Designing a minibinder against a Nocardia F420-dependent enzyme

The target is a probable F420-dependent enzyme of the PPOX class from Nocardia, and the binder is a helical protein of 79 residues.

Target sequence: MALTLQERQEFLAQPHIGALAVAVAPDRAPLNVPIWYQYEPGGELWILTGVESVKLRRLRDAGRFSLMAQVLEPTVRYVTAEGPITRVEPMTDAMHREMAARYLPPDKVDPYLKFAESHGDQVAVFMRPEKWLSADLGDLSELG

Starting binder sequence: MTVEEAIEKRDALDRELSEEVKKVPGVTKEDVEWYNLAKLHPMNVFGHYDDFDPTVDEVIHDMRLLKDFYQFFVDLQQQ

Predicted structure:
Amino acid sequence: MALTLQERQEFLAQPHIGALAVAVAPDRAPLNVPIWYQYEPGGELWILTGVESVKLRRLRDAGRFSLMAQVLEPTVRYVTAEGPITRVEPMTDAMHREMAARYLPPDKVDPYLKFAESHGDQVAVFMRPEKWLSADLGDLSELG
Amino acid sequence: MTVEEAIEKRDALDRELSEEVKKVPGVTKEDVEWYNLAKLHPMNVFGHYDDFDPTVDEVIHDMRLLKDFYQFFVDLQQQ
Repeated sequence: MALTLQERQEFLAQPHIGALAVAVAPDRAPLNVPIWYQYEPGGELWILTGVESVKLRRLRDAGRFSLMAQVLEPTVRYVTAEGPITRVEPMTDAMHREMAARYLPPDKVDPYLKFAESHGDQVAVFMRPEKWLSADLGDLSELG
Repeated sequence: MTVEEAIEKRDALDRELSEEVKKVPGVTKEDVEWYNLAKLHPMNVFGHYDDFDPTVDEVIHDMRLLKDFYQFFVDLQQQ
């Protein structure tokens, strides 16, 4: 059963581990890796990456990416959003804190941000969701 | 050294440090789970765990990053 637009947006607003997919080359499968992401319903989806990463070069070359997230409880569900990259901006301290606070326990956020200060510059890559896939596959406990 | 040999050394170090985390005084099962899940983010953002074709120097950098993240975890446990 497909999710409504509101349900898809609310699903991605939760801090699931995303699967980033980005095109590489005609003779290579897409790069497909786990990633932290931020999303607010109705807004753009964004990720952080290092300024010199291969991931960033692939994102710039492709001009778009796909993100899927899934859960197994209370029902088996997934949502995929894909669309064009709209902007790439230097990561601010506020963006970094927002992302860390989404995925880390509260008492680990400040220590992690301090750890991260010594490990290089990052950018935020923003995508406008234009196409959606989703399904709710039900409660697996009903399958017996 | 070849890149394949460097990756093997990096992966062996990662396994070794994952075992050492369990021995840190006061660490819980939840802390070990957190260490393993959280580690992937900095290894992808600052390192090359999400690159199919890293150079030897990039893999050596990953090994330093693994040690830095392990030390970050140890430092948290001592507070």

On one side of the target's site, strands and loops present L31, V33, P34, W36 and G50, near V54 and K55. On the other, a helical region presents P111, Y112, F115 and H119, near L104, P105 and K108. The binder meets this surface with its second and third helices and the loop between them.

All structures and binding outcomes here are computed predictions, and none comes from an assay. Each trial makes replacements in the best binder so far, called the parent.

Trial 1. With L65->R and F72->I, the way I read the prediction, binding suffers. The binder's F72 lies against the target's P111, Y112 and F115, and the smaller isoleucine no longer reaches Y112. R65 adds a hydrogen bond to the target's H119, but the binder's D68 loses its own bond to that residue. Reduced coverage of the hydrophobic patch is a plausible cause, though either replacement could contribute. The starting design remains the parent.

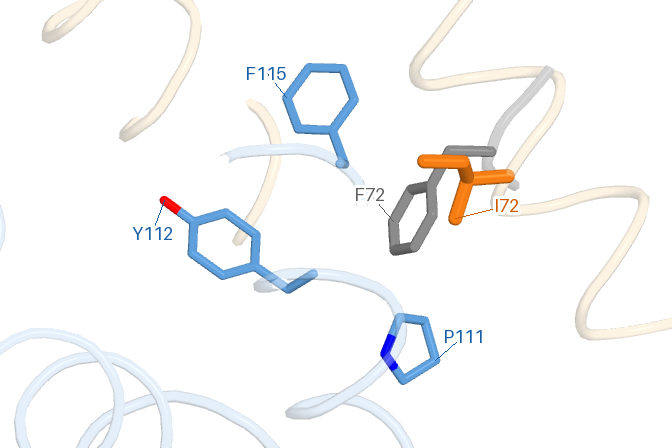
F72->I beside the target's P111, Y112 and F115, with the old side chain in gray, the new one in orange and target residues in blue. These views use one predicted model apiece and draw its polar contacts as dashes; a bond that most other predictions lack is treated as absent in the text.

Trial 2. The V45->F, D51->Y variant binds far less favorably than the parent in the modelled complex. The binder's V45 fits against the target's T49 and Q122 while its backbone hydrogen-bonds to that of G50. Phenylalanine gives up all of this and touches the target's W36 instead, suggesting that the ring is too large for the space. Y51 keeps its contact with the target's V54 and adds a backbone hydrogen bond, so position 45 is the likelier culprit.

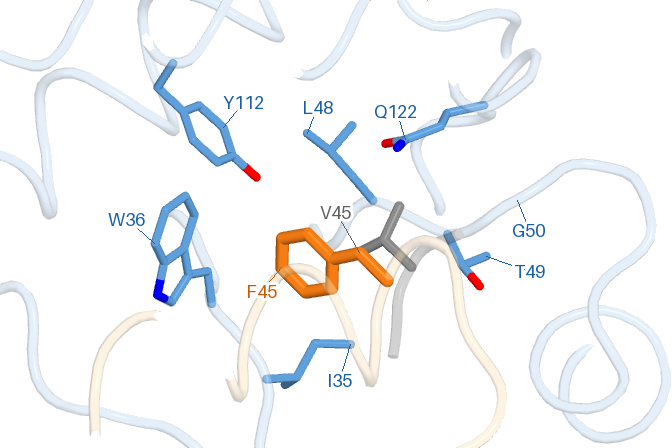
V45->F among target residues including W36, T49, G50 and Q122.

Trial 3. In the W34->I, D68->Y variant, predicted recognition of the target is much poorer. The broad ring of the binder's W34 spans the target's L104, P105 and K108, whereas isoleucine reaches only P105. On the third helix, Y68 rests against the target's F115 and H119 but lacks the aspartate's hydrogen bond to H119. Both replacements give something up, so the blame cannot be divided.

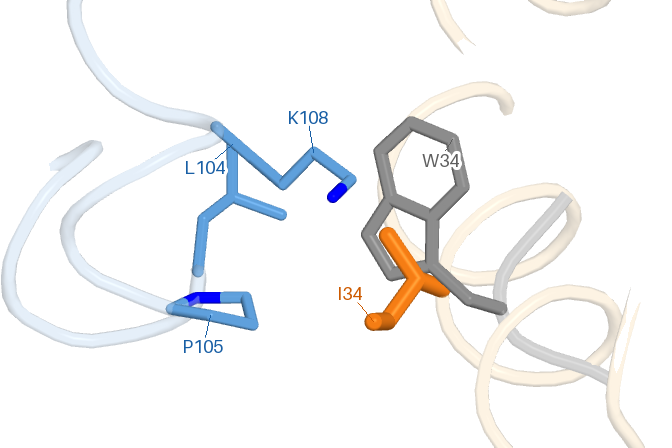
W34->I beside the target's L104, P105 and K108.

Trial 4. Carrying Y49->M and D53->E, the binder is expected to bind much like the parent. Both positions lie in the binder's loop. Neither side chain at 49 makes lasting contact, and either acid at 53 only grazes the target's R28. With so little at stake, the parent stays as it is.

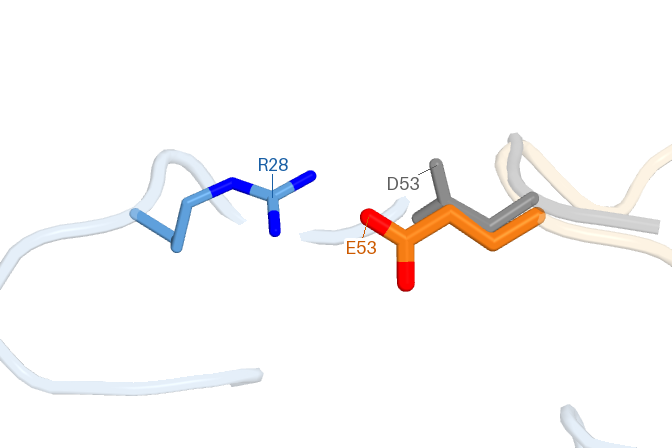
D53->E near the target's R28.

Trial 5. I read D50->T with F69->V as a non-event for predicted binding. The binder's D50 forms a salt bridge with the target's K55, and threonine substitutes a hydrogen bond while still touching V33. V69 hardly reaches the target's F115, which the phenylalanine contacts well. Neither the charge at 50 nor the ring at 69 appears essential, but the pair is not kept.

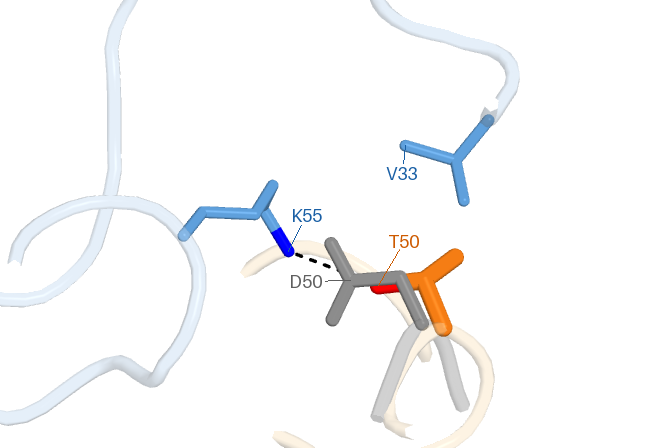
D50->T beside the target's V33 and K55.

Trial 6. In the modelled complex, the P42->V, V45->A variant binds more favorably than the parent. The binder's P42 touches the target's F115, and valine extends that contact to Y112. Alanine at 45 gives up packing against the target's T49 and Q122 but preserves the backbone bond to G50. Nearby, the binder's L37 gains contact with the target's I17 and a backbone hydrogen bond to W36, while L40 reaches I35. The second helix may be seating more closely, though neither replacement can take sole credit. This variant becomes the parent.

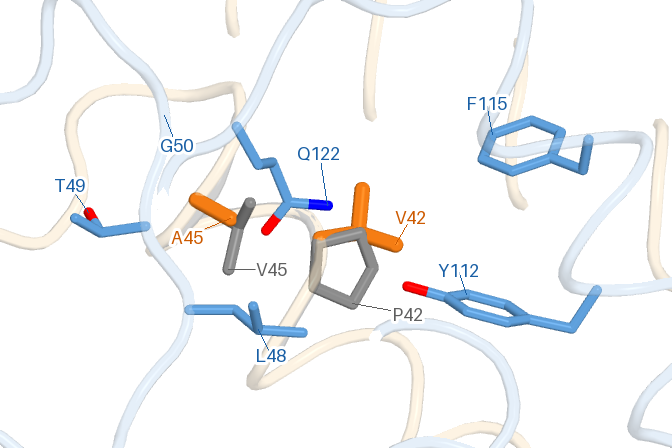
V45->A and P42->V with target residues including T49, G50, Y112, F115 and Q122.

Trial 7. With H41->E and A45->V, predicted recognition is essentially intact. In the parent, the binder's H41 lies against the target's W36 and L48 and hydrogen-bonds to Q122. Glutamate keeps only W36, adding a bond to its backbone. Valine at 45 recovers the target's T49 and Q122 but loses the bond to G50. These exchanges may offset each other, and the parent is retained.

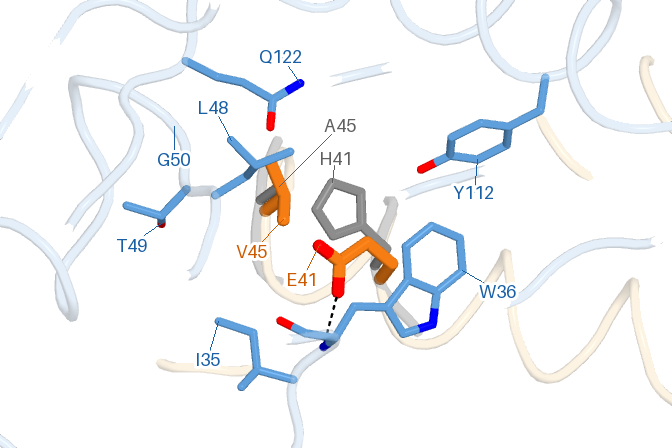
H41->E and A45->V among target residues including W36, L48, T49, G50 and Q122.

Trial 8. Carrying K23->A and D57->E, the binder is predicted to bind about as well as the parent. These positions, on its first and third helices, make no sustained contact with the target before or after. Neither replacement is carried forward.

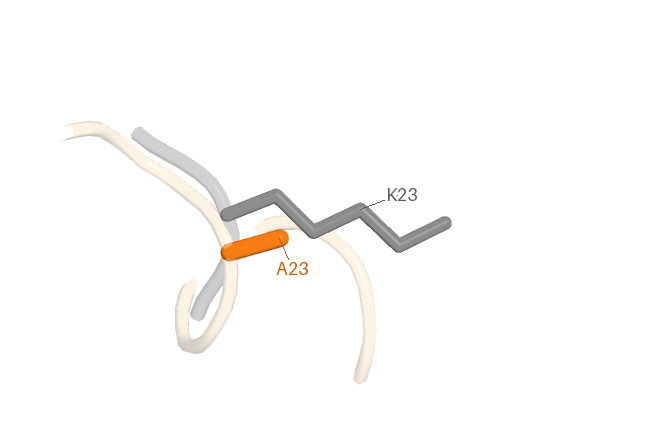
K23->A, with no target residue close enough to be drawn.

Trial 9. As I see it, L37->Y with V42->N is a loss for computed binding. Y37 reproduces the leucine's contact with the target's I17 and its backbone bond to W36. N42 hydrogen-bonds to the target's Y112 but leaves F115, and the binder's H41 loses the target's L48 and Q122. A polar amide probably suits this aromatic surface less well than valine does, although the tyrosine's share is unknown.

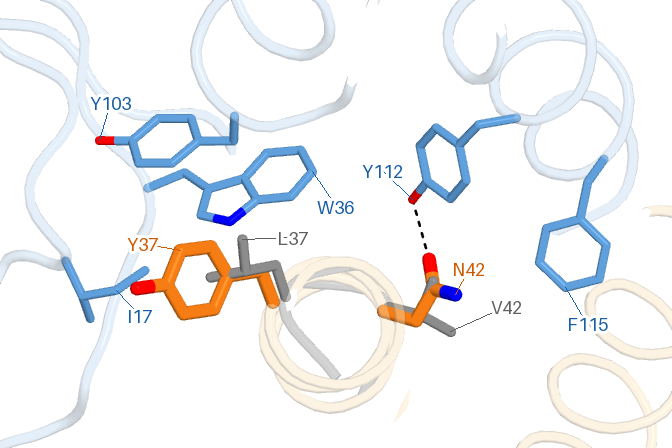
L37->Y and V42->N with target residues including I17, W36, Y112 and F115.

Trial 10. The D51->A, Q77->I variant binds about as favorably as the parent in the model. Alanine retains only a trace of the contact between the binder's D51 and the target's V54. Isoleucine at 77 drops an already faint contact with the target's K108. Both positions seem peripheral, and the parent stands.

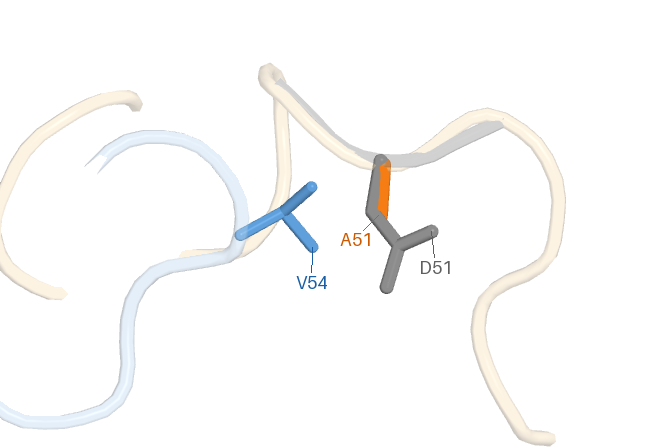
D51->A beside the target's V54.

Trial 11. In the A38->L, L40->M variant, computed recognition is about unchanged. The binder's A38 touches the target's Y112, and leucine also reaches W36 and L104. M40 holds the target's I17 and P34 but loses I35. Meanwhile the binder's L37 and H41 give up hydrogen bonds to the target's W36 and Q122, with H41 turning to Y112. The added bulk seems to rearrange contacts without net benefit, and the pair is not kept.

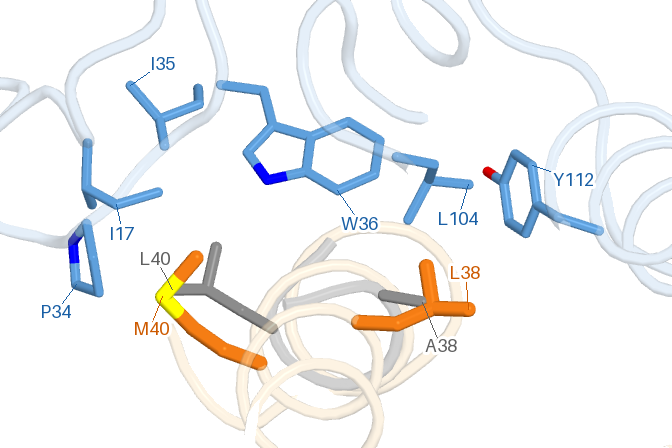
L40->M and A38->L with the target's I17, P34, I35, W36, L104 and Y112.

Trial 12. Carrying W34->Q and L76->W, the binder is expected to bind worse than the parent. Q34 touches the target's P105 and hydrogen-bonds to K108, but no longer covers L104. W76 widens the leucine's contact with the target's P111 to include D107 and K108. As in trial 3, removing the tryptophan at 34 accompanies a decline, which suggests that its broad surface matters, though both trials include a second replacement.

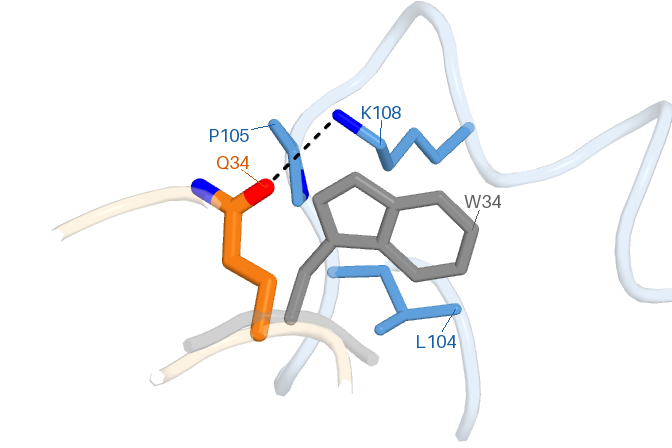
W34->Q beside the target's L104, P105 and K108.

Trial 13. To my eye, H41->W with L65->H is a large loss for predicted binding. W41 keeps the target's W36 and L48, and trades the bond to Q122 for packing and a hydrogen bond with Y112. Around it, the binder's L37 loses its bond to the target's W36, and L40 comes away from I17 and I35. The large ring may be pushing the helix out of place. H65 also makes much less contact with the target's H119 than leucine does, and may contribute.

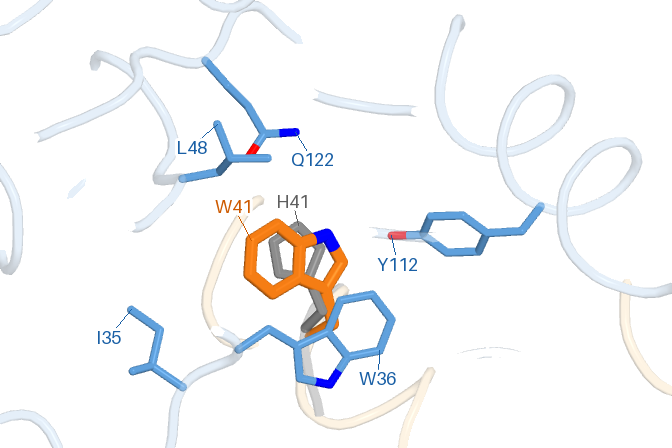
H41->W among the target's I35, W36, L48, Y112 and Q122.

Trial 14. In the modelled complex, the F72->K, Q77->I variant binds less favorably than the parent. Lysine at 72 keeps the target's F115 but loses P111 and Y112. The binder's V42 also loses the target's Y112, and D68 its bond to H119. Since Q77->I is tolerated in trial 10, the evidence points to position 72, where a flexible, charged chain is probably a poor substitute for a flat ring.

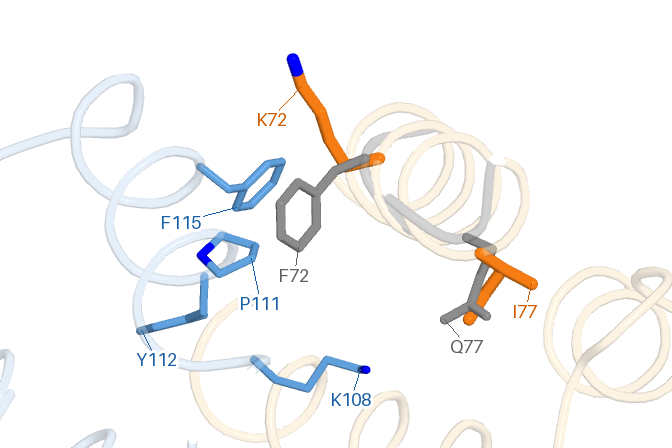
F72->K and Q77->I near the target's K108, P111, Y112 and F115.

Trial 15. With F46->K and F69->W, predicted recognition is poorer. The binder's F46 rests on the target's A116, H119, G120 and Q122. Lysine hydrogen-bonds to the backbone of H119 and G120 but loses packing on G120 and Q122. W69 reaches the target's Y112 as well as F115, while the binder's V42 loses Y112. The cause could be the missing ring at 46, crowding from 69, or both.

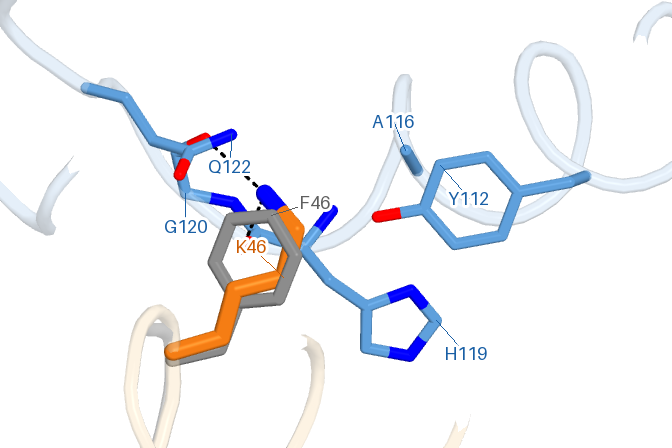
F46->K with target residues including A116, H119, G120 and Q122.

Trial 16. Carrying V42->F and F69->L, the binder is predicted to bind better than the parent. F42 keeps the target's Y112 and F115 and extends to H119, while the smaller L69 still contacts F115. The binder's H41 and A45 gain packing on the target's Y112 and Q122, respectively, although H41 loses its hydrogen bond, F46 leaves A116 and L65 leaves H119. A ring at 42 plausibly suits this aromatic surface, with leucine making room for it, but the two are only tested together. This variant becomes the parent.

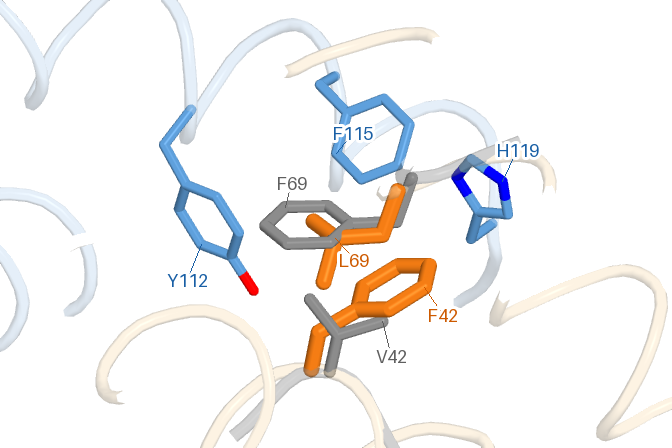
V42->F and F69->L against the target's Y112, F115 and H119.

Trial 17. My reading is that F72->Q with L76->V costs predicted binding. Q72 hydrogen-bonds to the backbone of the target's P111 and touches F115, but gives up packing on P111 and Y112. V76 keeps the leucine's contacts with the target's K108 and P111. Position 72 is again the likelier cause, since isoleucine, lysine and glutamine there all lose Y112 and all appear in poorer variants.

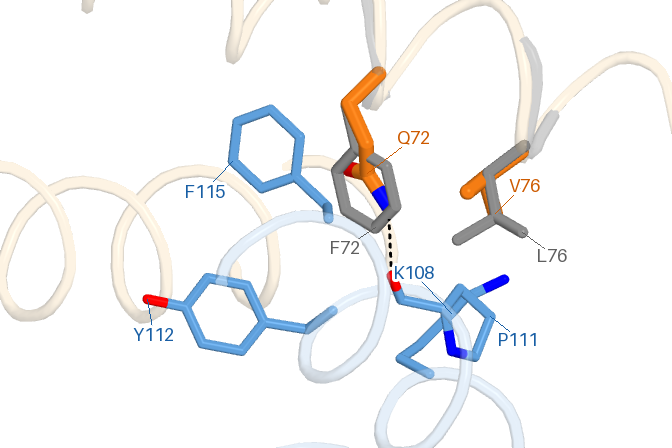
F72->Q and L76->V beside the target's K108, P111, Y112 and F115.

The best design overall comes from trial 16 and differs from the start by P42->F, V45->A and F69->L. It is predicted to bind far better than the starting design, with a confidently modelled interface.

Final binder sequence: MTVEEAIEKRDALDRELSEEVKKVPGVTKEDVEWYNLAKLHFMNAFGHYDDFDPTVDEVIHDMRLLKDLYQFFVDLQQQ

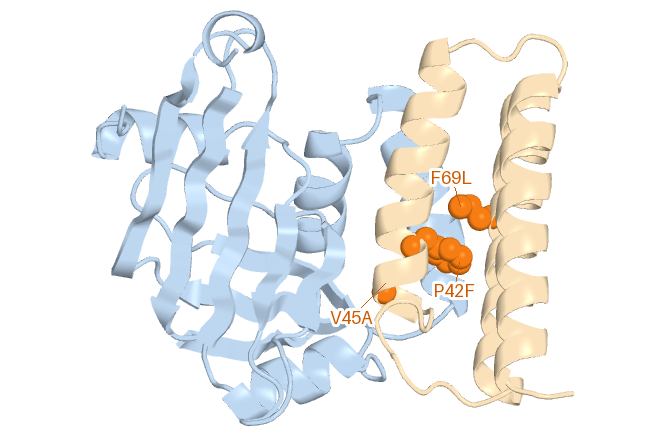
The final complex, with the target in pale blue, the binder in pale orange and side chains that differ from the start as orange spheres.

The predictions favor broad hydrophobic coverage of the target's helical region. That means aromatic rings at binder positions 42 and 72, together covering the target's P111, Y112, F115 and H119, with leucines at 69 and 76 alongside. They also favor keeping the binder's W34 across the target's L104, P105 and K108, and F46 against H119, G120 and Q122.

Along the target's strands, the favored binder has a small side chain at 45, a medium-sized one at 41 and leucines at 37 and 40. The binder's N44 and D50 supply hydrogen bonds around the target's P34 and K55, though threonine is tolerated at 50. Binder positions 23, 49, 53, 57 and 77 appear permissive.

Because every trial pairs two replacements, the warnings are inferences. The predictions argue against bulky rings at binder positions 41 and 45, smaller side chains at 34 and 72, and polar or charged ones at 34, 42, 46 and 72, even when these offer a new hydrogen bond.